Point mutations in a minibinder against a Cellulomonas NIPSNAP domain protein

The starting design was an 88-residue minibinder that rested two helices and a loop against a mostly helical patch of its target, a NIPSNAP domain-containing protein from Cellulomonas.

Target sequence: MPRTVQLRRYTVKPHLLEEFLAWWQSRLVPTRTAFDFTVESAYLNRDALEFTWAVSAEGDADEFRRLEKIWMDSPERAALFDGIDDGWHDATDIALVEQLV

Starting binder: LTAFERVYRALRRAYIRARLDGDDSPEVELASRMAARMHPAYLYVRERRQGRPLHHHQRFSEEEIQRLEEEGRRVLELLREHQRKRQQ

The two are predicted to dock like this:
């Protein structure tokens, strides 16, 4: 089954790093995966405060974009960010990529 | 997975499928709102099952979990009935 992968890279605010990691692991991941996404990988460069992770969904890029829109518009996602003003990070870099392995 | 987790995931998958099919009917909206109501308890139940540290601000009683599960089952049933009629 073909899958589309979205690579996501954040530069996390220094004073929020540990809170972000806890929130990501305990709340974001289980909610994201309940929307039929799979978390493929996650990596942290502590010196640079760069968090890089990959999330995938079954289908091509158009199908990924449709599912991503349902996710972005969902009340479940909105609830994850309640009380978080500008969020966890200063920069976000996102790309859709082909999975080679 | 617990029974609660299975109901929540089934309900979510059902309303996601409906939205992917362009269905914005009241039944789909009800399912979305029910899933949102179940969401905090789903996180709590999942963390408890996995043996991870619990989030104290998101604790739920067994009675609350059972009530939400029953409500979720009813909403899921209504959505599935709606989807069957839509396909006719």
């Amino acid at each position: 089954m073909p899958r589309t992968v979205q690579l996501r890279r954040y530069t996390v605010k220094p004073h929020l790093l540990e809170e972000f990691l806890a929130w990501w692991q305990s709340r974001l991941v289980p909610t994201r995966t309940a929307f039929d996404f799979t978390v493929e990988s996650a990596y942290l460069n502590r010196d640079a405060l760069e968090f890089t992770w990959a999330v995938s969904a079954e289908g091509d890029a158009d199908e990924f974009r449709r599912l991503e829109k349902i996710w972005m518009d969902s009340p479940e996602r909105a609830a994850l960010f309640d009380g978080i003003d500008d969020g966890w990070h200063d920069a976000t870099d996102i790309a859709l990529v082909e999975q080679l392995v | 997975l617990t029974a609660f987790e299975r109901v929540y995931r089934a309900l979510r998958r059902a309303y996601i499928r409906a939205r992917l099919d362009g269905d914005d009917s009241p039944e789909v909206e009800l399912a979305s709102r029910m899933a949102a109501r179940m969401h905090p308890a789903y996180l709590y139940v999942r963390e408890r099952r996995q043996g991870r540290p619990l989030h104290h601000h998101q604790r739920f009683s067994e009675e609350e979990i059972q009530r939400l599960e029953e409500e979720g089952r009813r909403v899921l049933e209504l959505l599935r009935e709606h989807q069957r009629k839509r396909q006719q």

On the binder's first helix, R12 lay against target A34 and F35, R13 formed a salt bridge with target D36, and Y15 hydrogen-bonded to target E76. Further along, I16 and L20 covered target F35, R66 and I70. On the second helix, A36 touched target P75, while H39 sat against target T31 and E76 and hydrogen-bonded to the threonine. Binder L43 and R46 both met target P30, with L43 also reaching target R27, and H55 in the following loop hydrogen-bonded to target S26.

All structures and binding outcomes here are computed predictions about the interface, untested by experiment. Mutations always refer to the binder, and each mutant was made from and compared with the working design, meaning the best one up to that point.

1. L43D + E47N + R52Y was predicted to bind more weakly than the start. On the second helix, L43 had covered target R27 and P30 and E47 had grazed target S26, while loop residue R52 had no stable partner. The mutant could not be placed reliably on the target. Putting a short, charged aspartate against a proline ring is a plausible cause, although the three mutations were not separated.

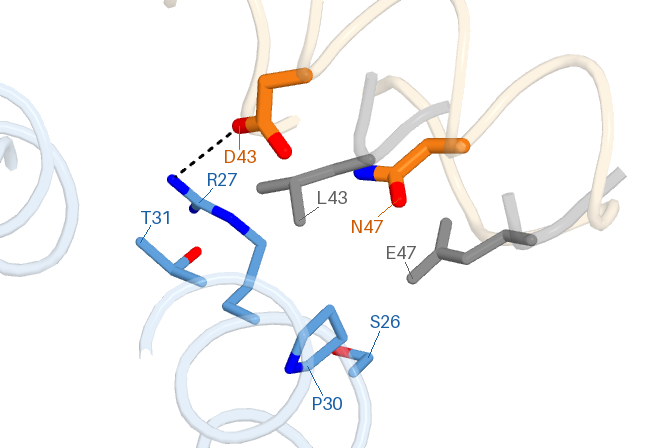
L43D and E47N near target S26, R27, P30 and T31, with old side chains in gray, new ones in orange and target residues in blue. Each close-up shows one of several predicted models, with close polar atoms joined by dashes; the discussion ignores those that don't recur across predictions.

2. R13I underperformed in silico. Isoleucine cannot replace the salt bridge from the first helix to D36, in a target loop, and no dependable binding pose emerged. A nonpolar side chain was probably a poor neighbor for that carboxylate.

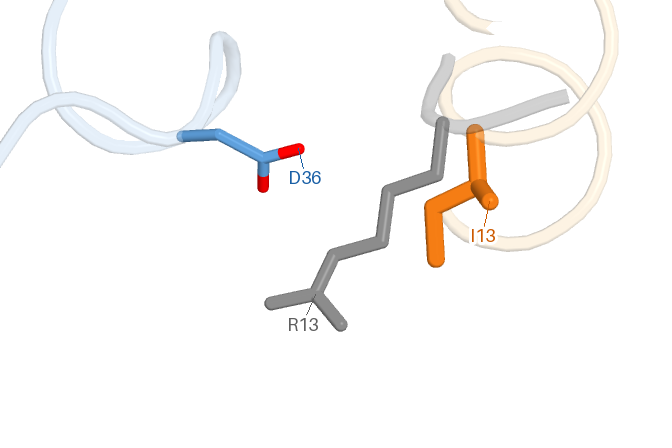
R13I beside target D36.

3. R52L left computed binding about the same. Neither arginine nor leucine held a lasting contact with the target from this loop position, which fits the indifference to losing a charge. The start remained the working design.

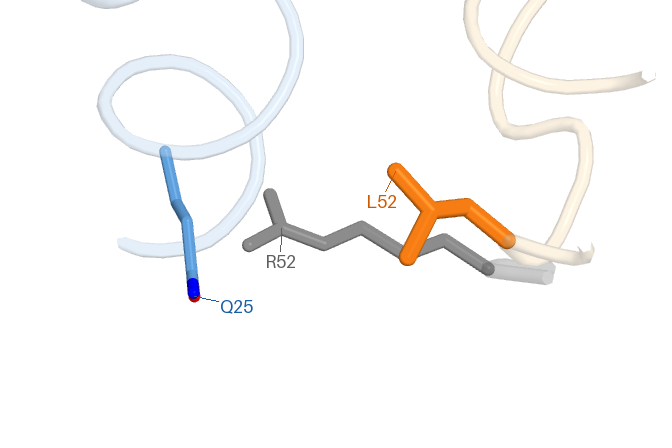
R52L with target Q25.

4. R13K made little difference to predicted affinity and was not kept. Lysine only brushed target D36, where arginine had formed a salt bridge. Taken with R13I, this suggests that a long, positive side chain near D36 was enough, even without a close ion pair.

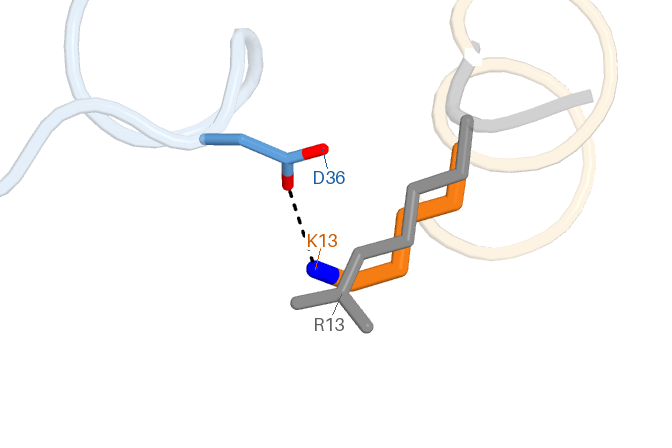
R13K beside target D36.

5. I16L + L20M + Y42K was expected to reduce affinity. I16 and L20 had formed the first helix's nonpolar contact with target F35, R66 and I70, and Y42 on the second helix had skimmed target P30. The mutant's position on the target was uncertain. The first two mutations keep hydrophobicity but alter shape, and the third adds a charge near proline, so any of them could have contributed.

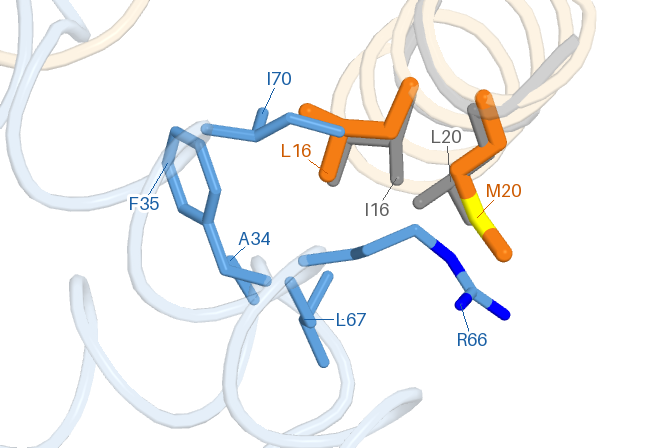
I16L and L20M, overlaid on the earlier design's pose, with target A34, F35, R66, L67 and I70.

6. With A35K, computed binding held roughly level, and the mutation was not carried forward. The second-helix alanine had scarcely reached target E76, whereas lysine formed a salt bridge with it, and binder R19 gained one with target D73. However, binder R12, Y15 and R46 lost their contacts with target F35, E76 and P30, respectively. The gains and losses apparently canceled, so a new salt bridge should be judged along with what shifts around it.

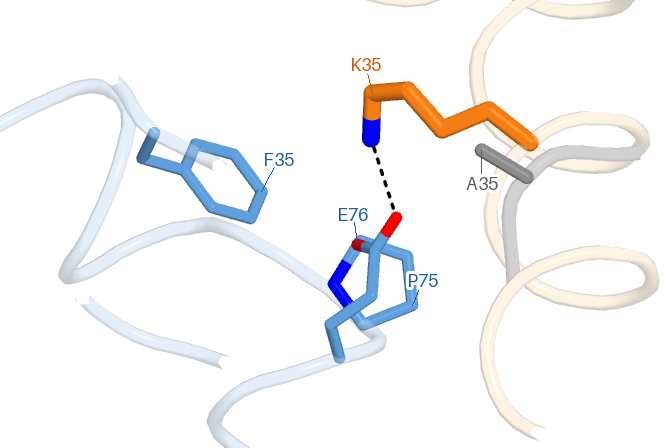
A35K with target F35, P75 and E76.

7. L20Y was predicted to impair binding. Leucine on the first helix had nestled against target R66 and I70, and with tyrosine there was no convincing complex. The larger, rigid ring and its hydroxyl may not have fitted a spot that accommodated an aliphatic side chain.

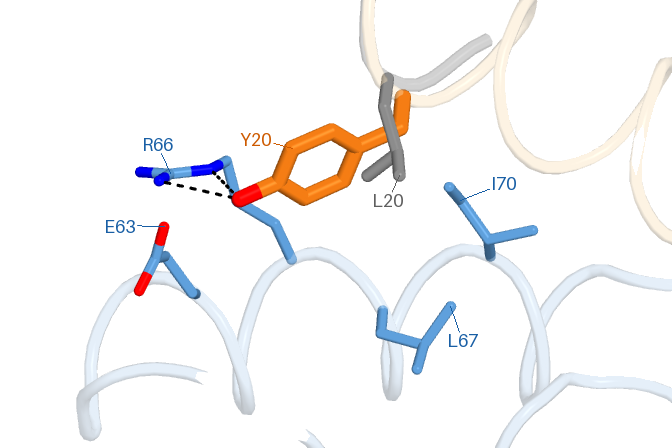
L20Y among target E63, R66, L67 and I70.

8. Computed binding went down with H39F. Histidine on the second helix had both pressed against target T31 and E76 and hydrogen-bonded to T31. Phenylalanine keeps a flat ring but lacks the nitrogens needed for that bond, which may be why the mutant found no well-defined pose.

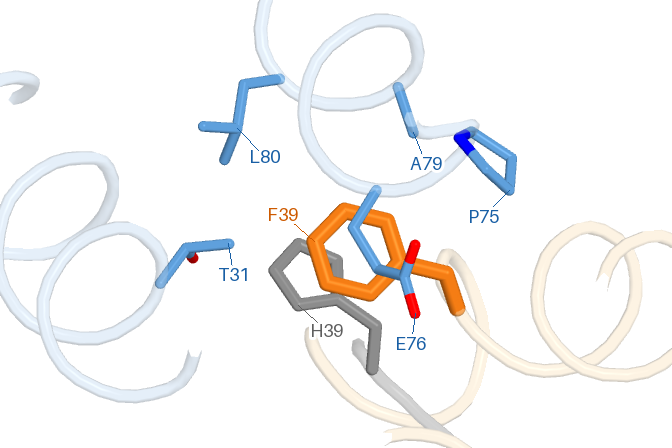
H39F with target T31, P75, E76, A79 and L80.

9. H57R performed about as well in silico as the working design and was set aside. The loop histidine had made only glancing contact with target R27, and arginine made no persistent contact at all. There seems to have been little to lose here.

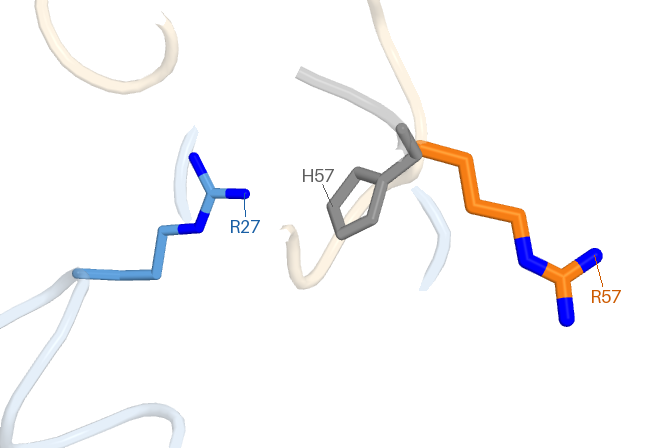
H57R near target R27.

10. H39Y was predicted to bind more weakly. No trustworthy pose replaced the one in which histidine met target T31 and E76. Tyrosine can hydrogen-bond, but its hydroxyl lies much farther from the backbone than histidine's nitrogens, probably too far out to serve T31.

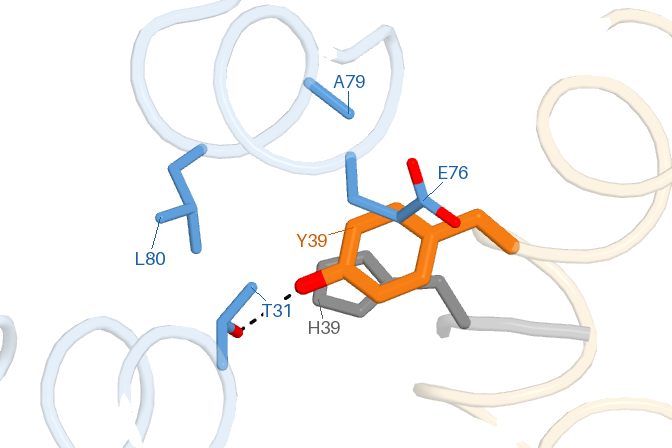
H39Y with target T31, E76, A79 and L80.

11. H39Q underperformed in silico, and its placement was also unresolved. Glutamine offers polar atoms at about histidine's reach, but it is flexible and has no ring. Together, the three replacements suggest that the site by target T31 needed histidine's combination of compact shape and hydrogen-bond geometry.

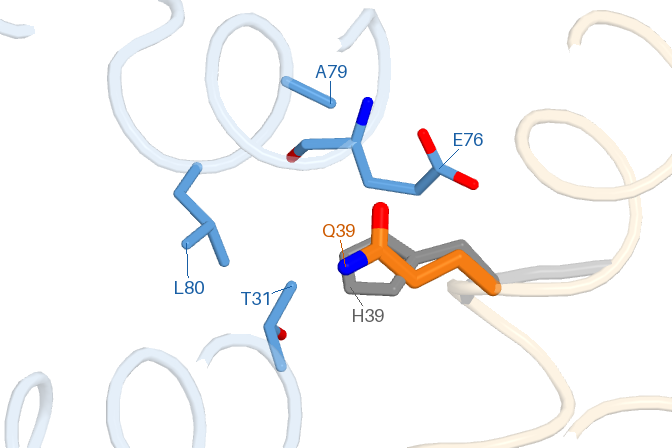
H39Q, superimposed on the earlier design's pose, with target T31, E76, A79 and L80.

12. A36Q + L43R + E47K was expected to lower affinity. These second-helix positions had faced target P75, R27, P30 and, marginally, S26, and the mutant did not settle into a credible complex. Added positive charge near target R27 could have been repulsive, and glutamine could have crowded target P75. Both mutants that put a charge at binder position 43 fared worse, though each carried other mutations.

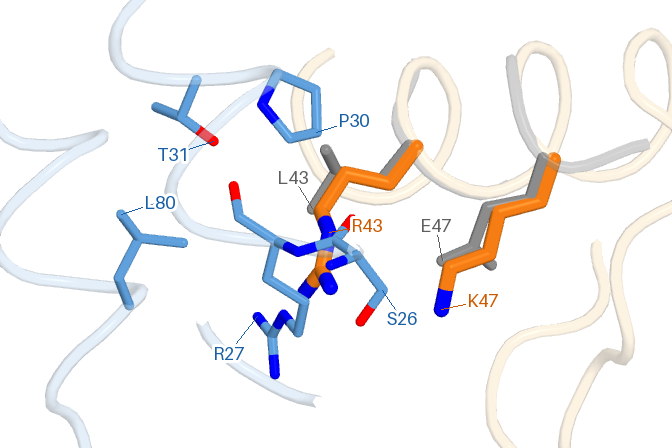
L43R and E47K, laid over the earlier design's pose, with target S26, R27, P30, T31 and L80.

13. L1M + E47Q + R52L was predicted to bind much more tightly and became the working design. Q47 on the second helix settled against target S26, which glutamate had only grazed, while M1 and L52 had no stable target contacts. Binder Y8 gained contact with target A34 and binder H57 with target S26, although Y15 lost its hydrogen bond to target E76 and A36 its contact with target P75. Since R52L alone had changed little, a neutral amide fitting better beside S26 is an attractive explanation, but E47Q was never tested alone.

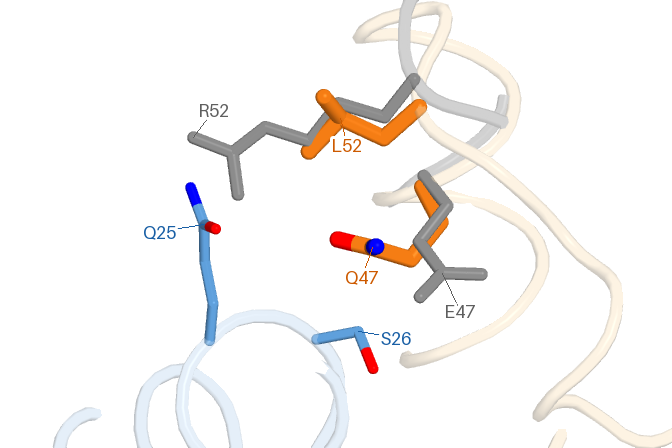
E47Q and R52L with target Q25 and S26.

14. Computed binding went up with R12M, which was added to the working design. Arginine on the first helix had been lying across target A34, F35 and E76, by now forming a salt bridge with E76, and methionine retained only A34 and F35. Binder R9 gained a hydrogen bond to the backbone of target T33 and contact with A34, and binder Y42 closed onto target P30, while I16 let go of target I70. A flexible, uncharged side chain may have suited the nonpolar A34 and F35 well enough to outweigh the salt bridge.

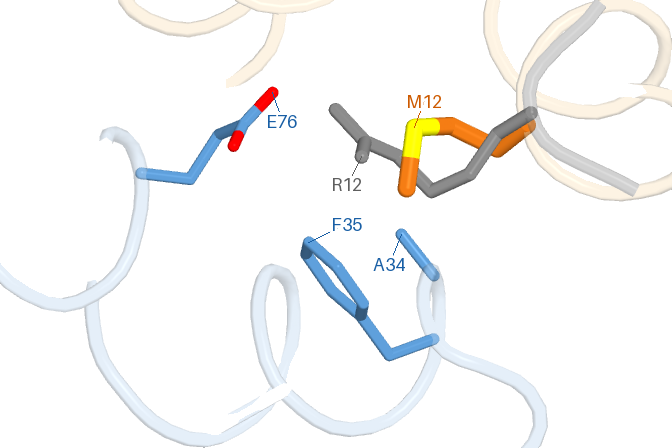
R12M with target A34, F35 and E76.

15. Y8R was predicted to impair binding severely. Tyrosine on the first helix had rested on target A34, whereas arginine paired with target E76. Binder R9 lost its hold on target T33 and A34, and binder A36 lost a backbone hydrogen bond to E76. I16 and A36 did regain target I70 and P75, respectively, but the new salt bridge seems to have come with a less favorable arrangement overall.

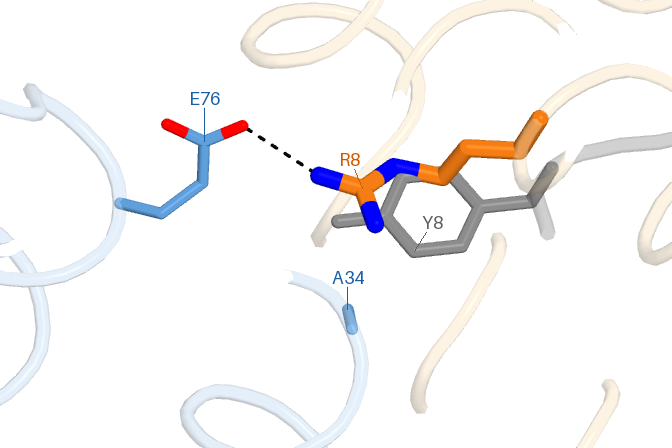
Y8R with target A34 and E76.

16. R19D sent computed binding sharply down. Arginine on the first helix had leaned on target I70, and the mutant had no reliable docked position. Aspartate is probably too short and polar to cover an isoleucine, a reminder that arginine can provide packing surface as well as charge.

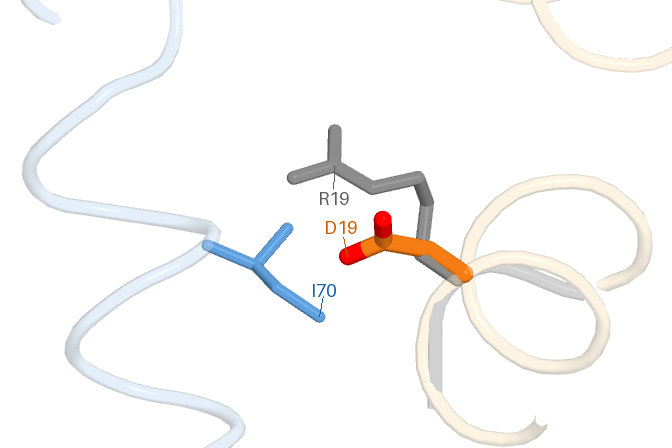
R19D, overlaid on the earlier design's pose, beside target I70.

17. Y8E + R9E + A36G underperformed by a wide margin in silico. On the first helix, E8 traded contact with target A34 for a place near the like-charged target E76, and E9 lost arginine's contacts with target T33 and A34. On the second, G36 only brushed target P75 and E76, without alanine's backbone hydrogen bond. Binder M12 and Y15 picked up E76, but Y42 and L43 both came off target P30. Charge repulsion, lost hydrogen bonds and glycine's poor helix propensity could all have contributed.

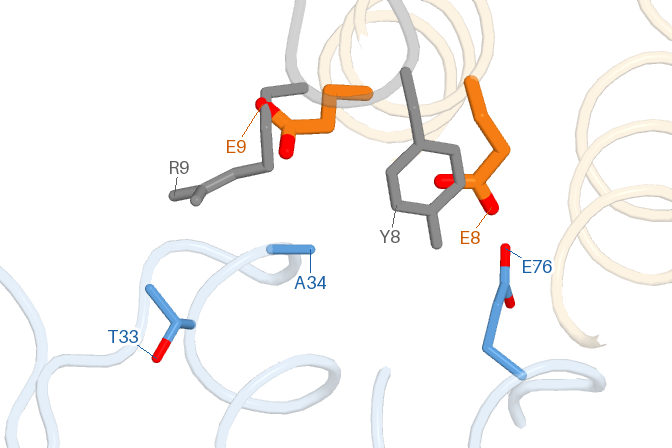
Y8E and R9E with target T33, A34 and E76.

18. R46Y was expected to enhance affinity and joined the working design. Both side chains lay against target P30 from the second helix, and binder Y8 lost its contact with target A34, so the contacts alone do not explain the gain. An uncharged side chain may simply have been a better partner for the proline ring.

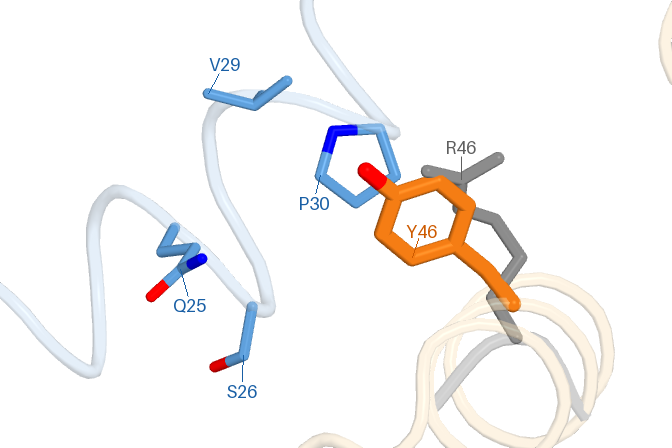
R46Y with target Q25, S26, V29 and P30.

19. Y46V left predicted binding essentially unchanged, so tyrosine stayed. Valine maintained the contact with target P30. This suggests that the advantage over arginine came from nonpolar packing or removal of the charge, and did not require an aromatic ring.

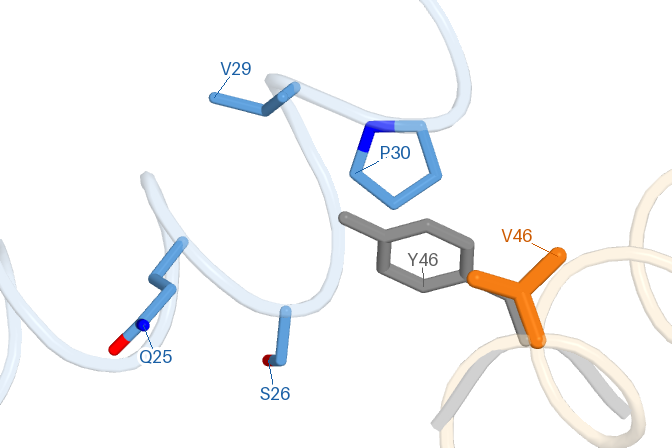
Y46V with target Q25, S26, V29 and P30.

The best design overall was mutant 18, carrying L1M + R12M + R46Y + E47Q + R52L. It had a confidently modelled interface and was predicted to bind much more tightly than the start.

Final binder: MTAFERVYRALMRAYIRARLDGDDSPEVELASRMAARMHPAYLYVYQRRQGLPLHHHQRFSEEEIQRLEEEGRRVLELLREHQRKRQQ

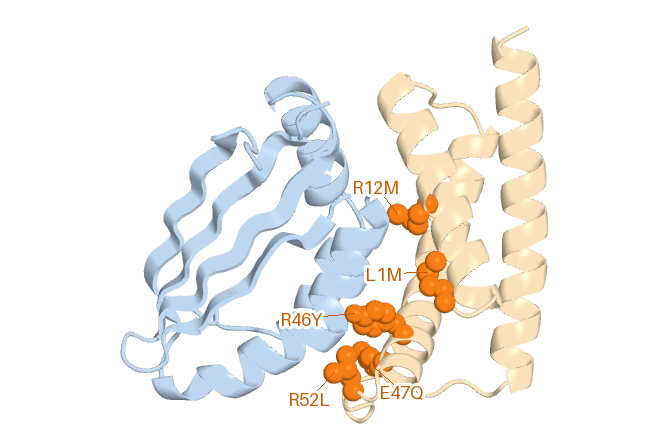
The whole final complex, with the target in pale blue, the binder in pale orange and side chains that differ from the start as orange spheres.

For this target, the predictions favored nonpolar coverage of two patches, supported by a few hydrogen bonds. On the binder's first helix, M12 and I16 covered target A34 and F35, while R19 and L20 covered target I70, with L20 also meeting R66. Methionine was preferred to arginine at 12, arginine to aspartate at 19, and leucine to tyrosine at 20. On the second helix, Y42, L43 and Y46 surrounded target P30, with valine about as good at 46.

Among the polar positions, the favored binder had R9 for the backbone of target T33, arginine or lysine at 13 near target D36, histidine at 39 for target T31, and A36 making a backbone hydrogen bond to target E76. Its neutral Q47 hydrogen-bonded to the backbone of target S26, and in the final model L52 lay against target Q25 and S26. The predictions argued against replacing H39, making position 13 nonpolar or putting a charge at 8. Less certainly, since these came only in combinations, they disfavored a charge at 42 or 43 and an acidic residue at 9. New salt bridges to target E76 brought no predicted gain, and both times they came with the loss of other contacts.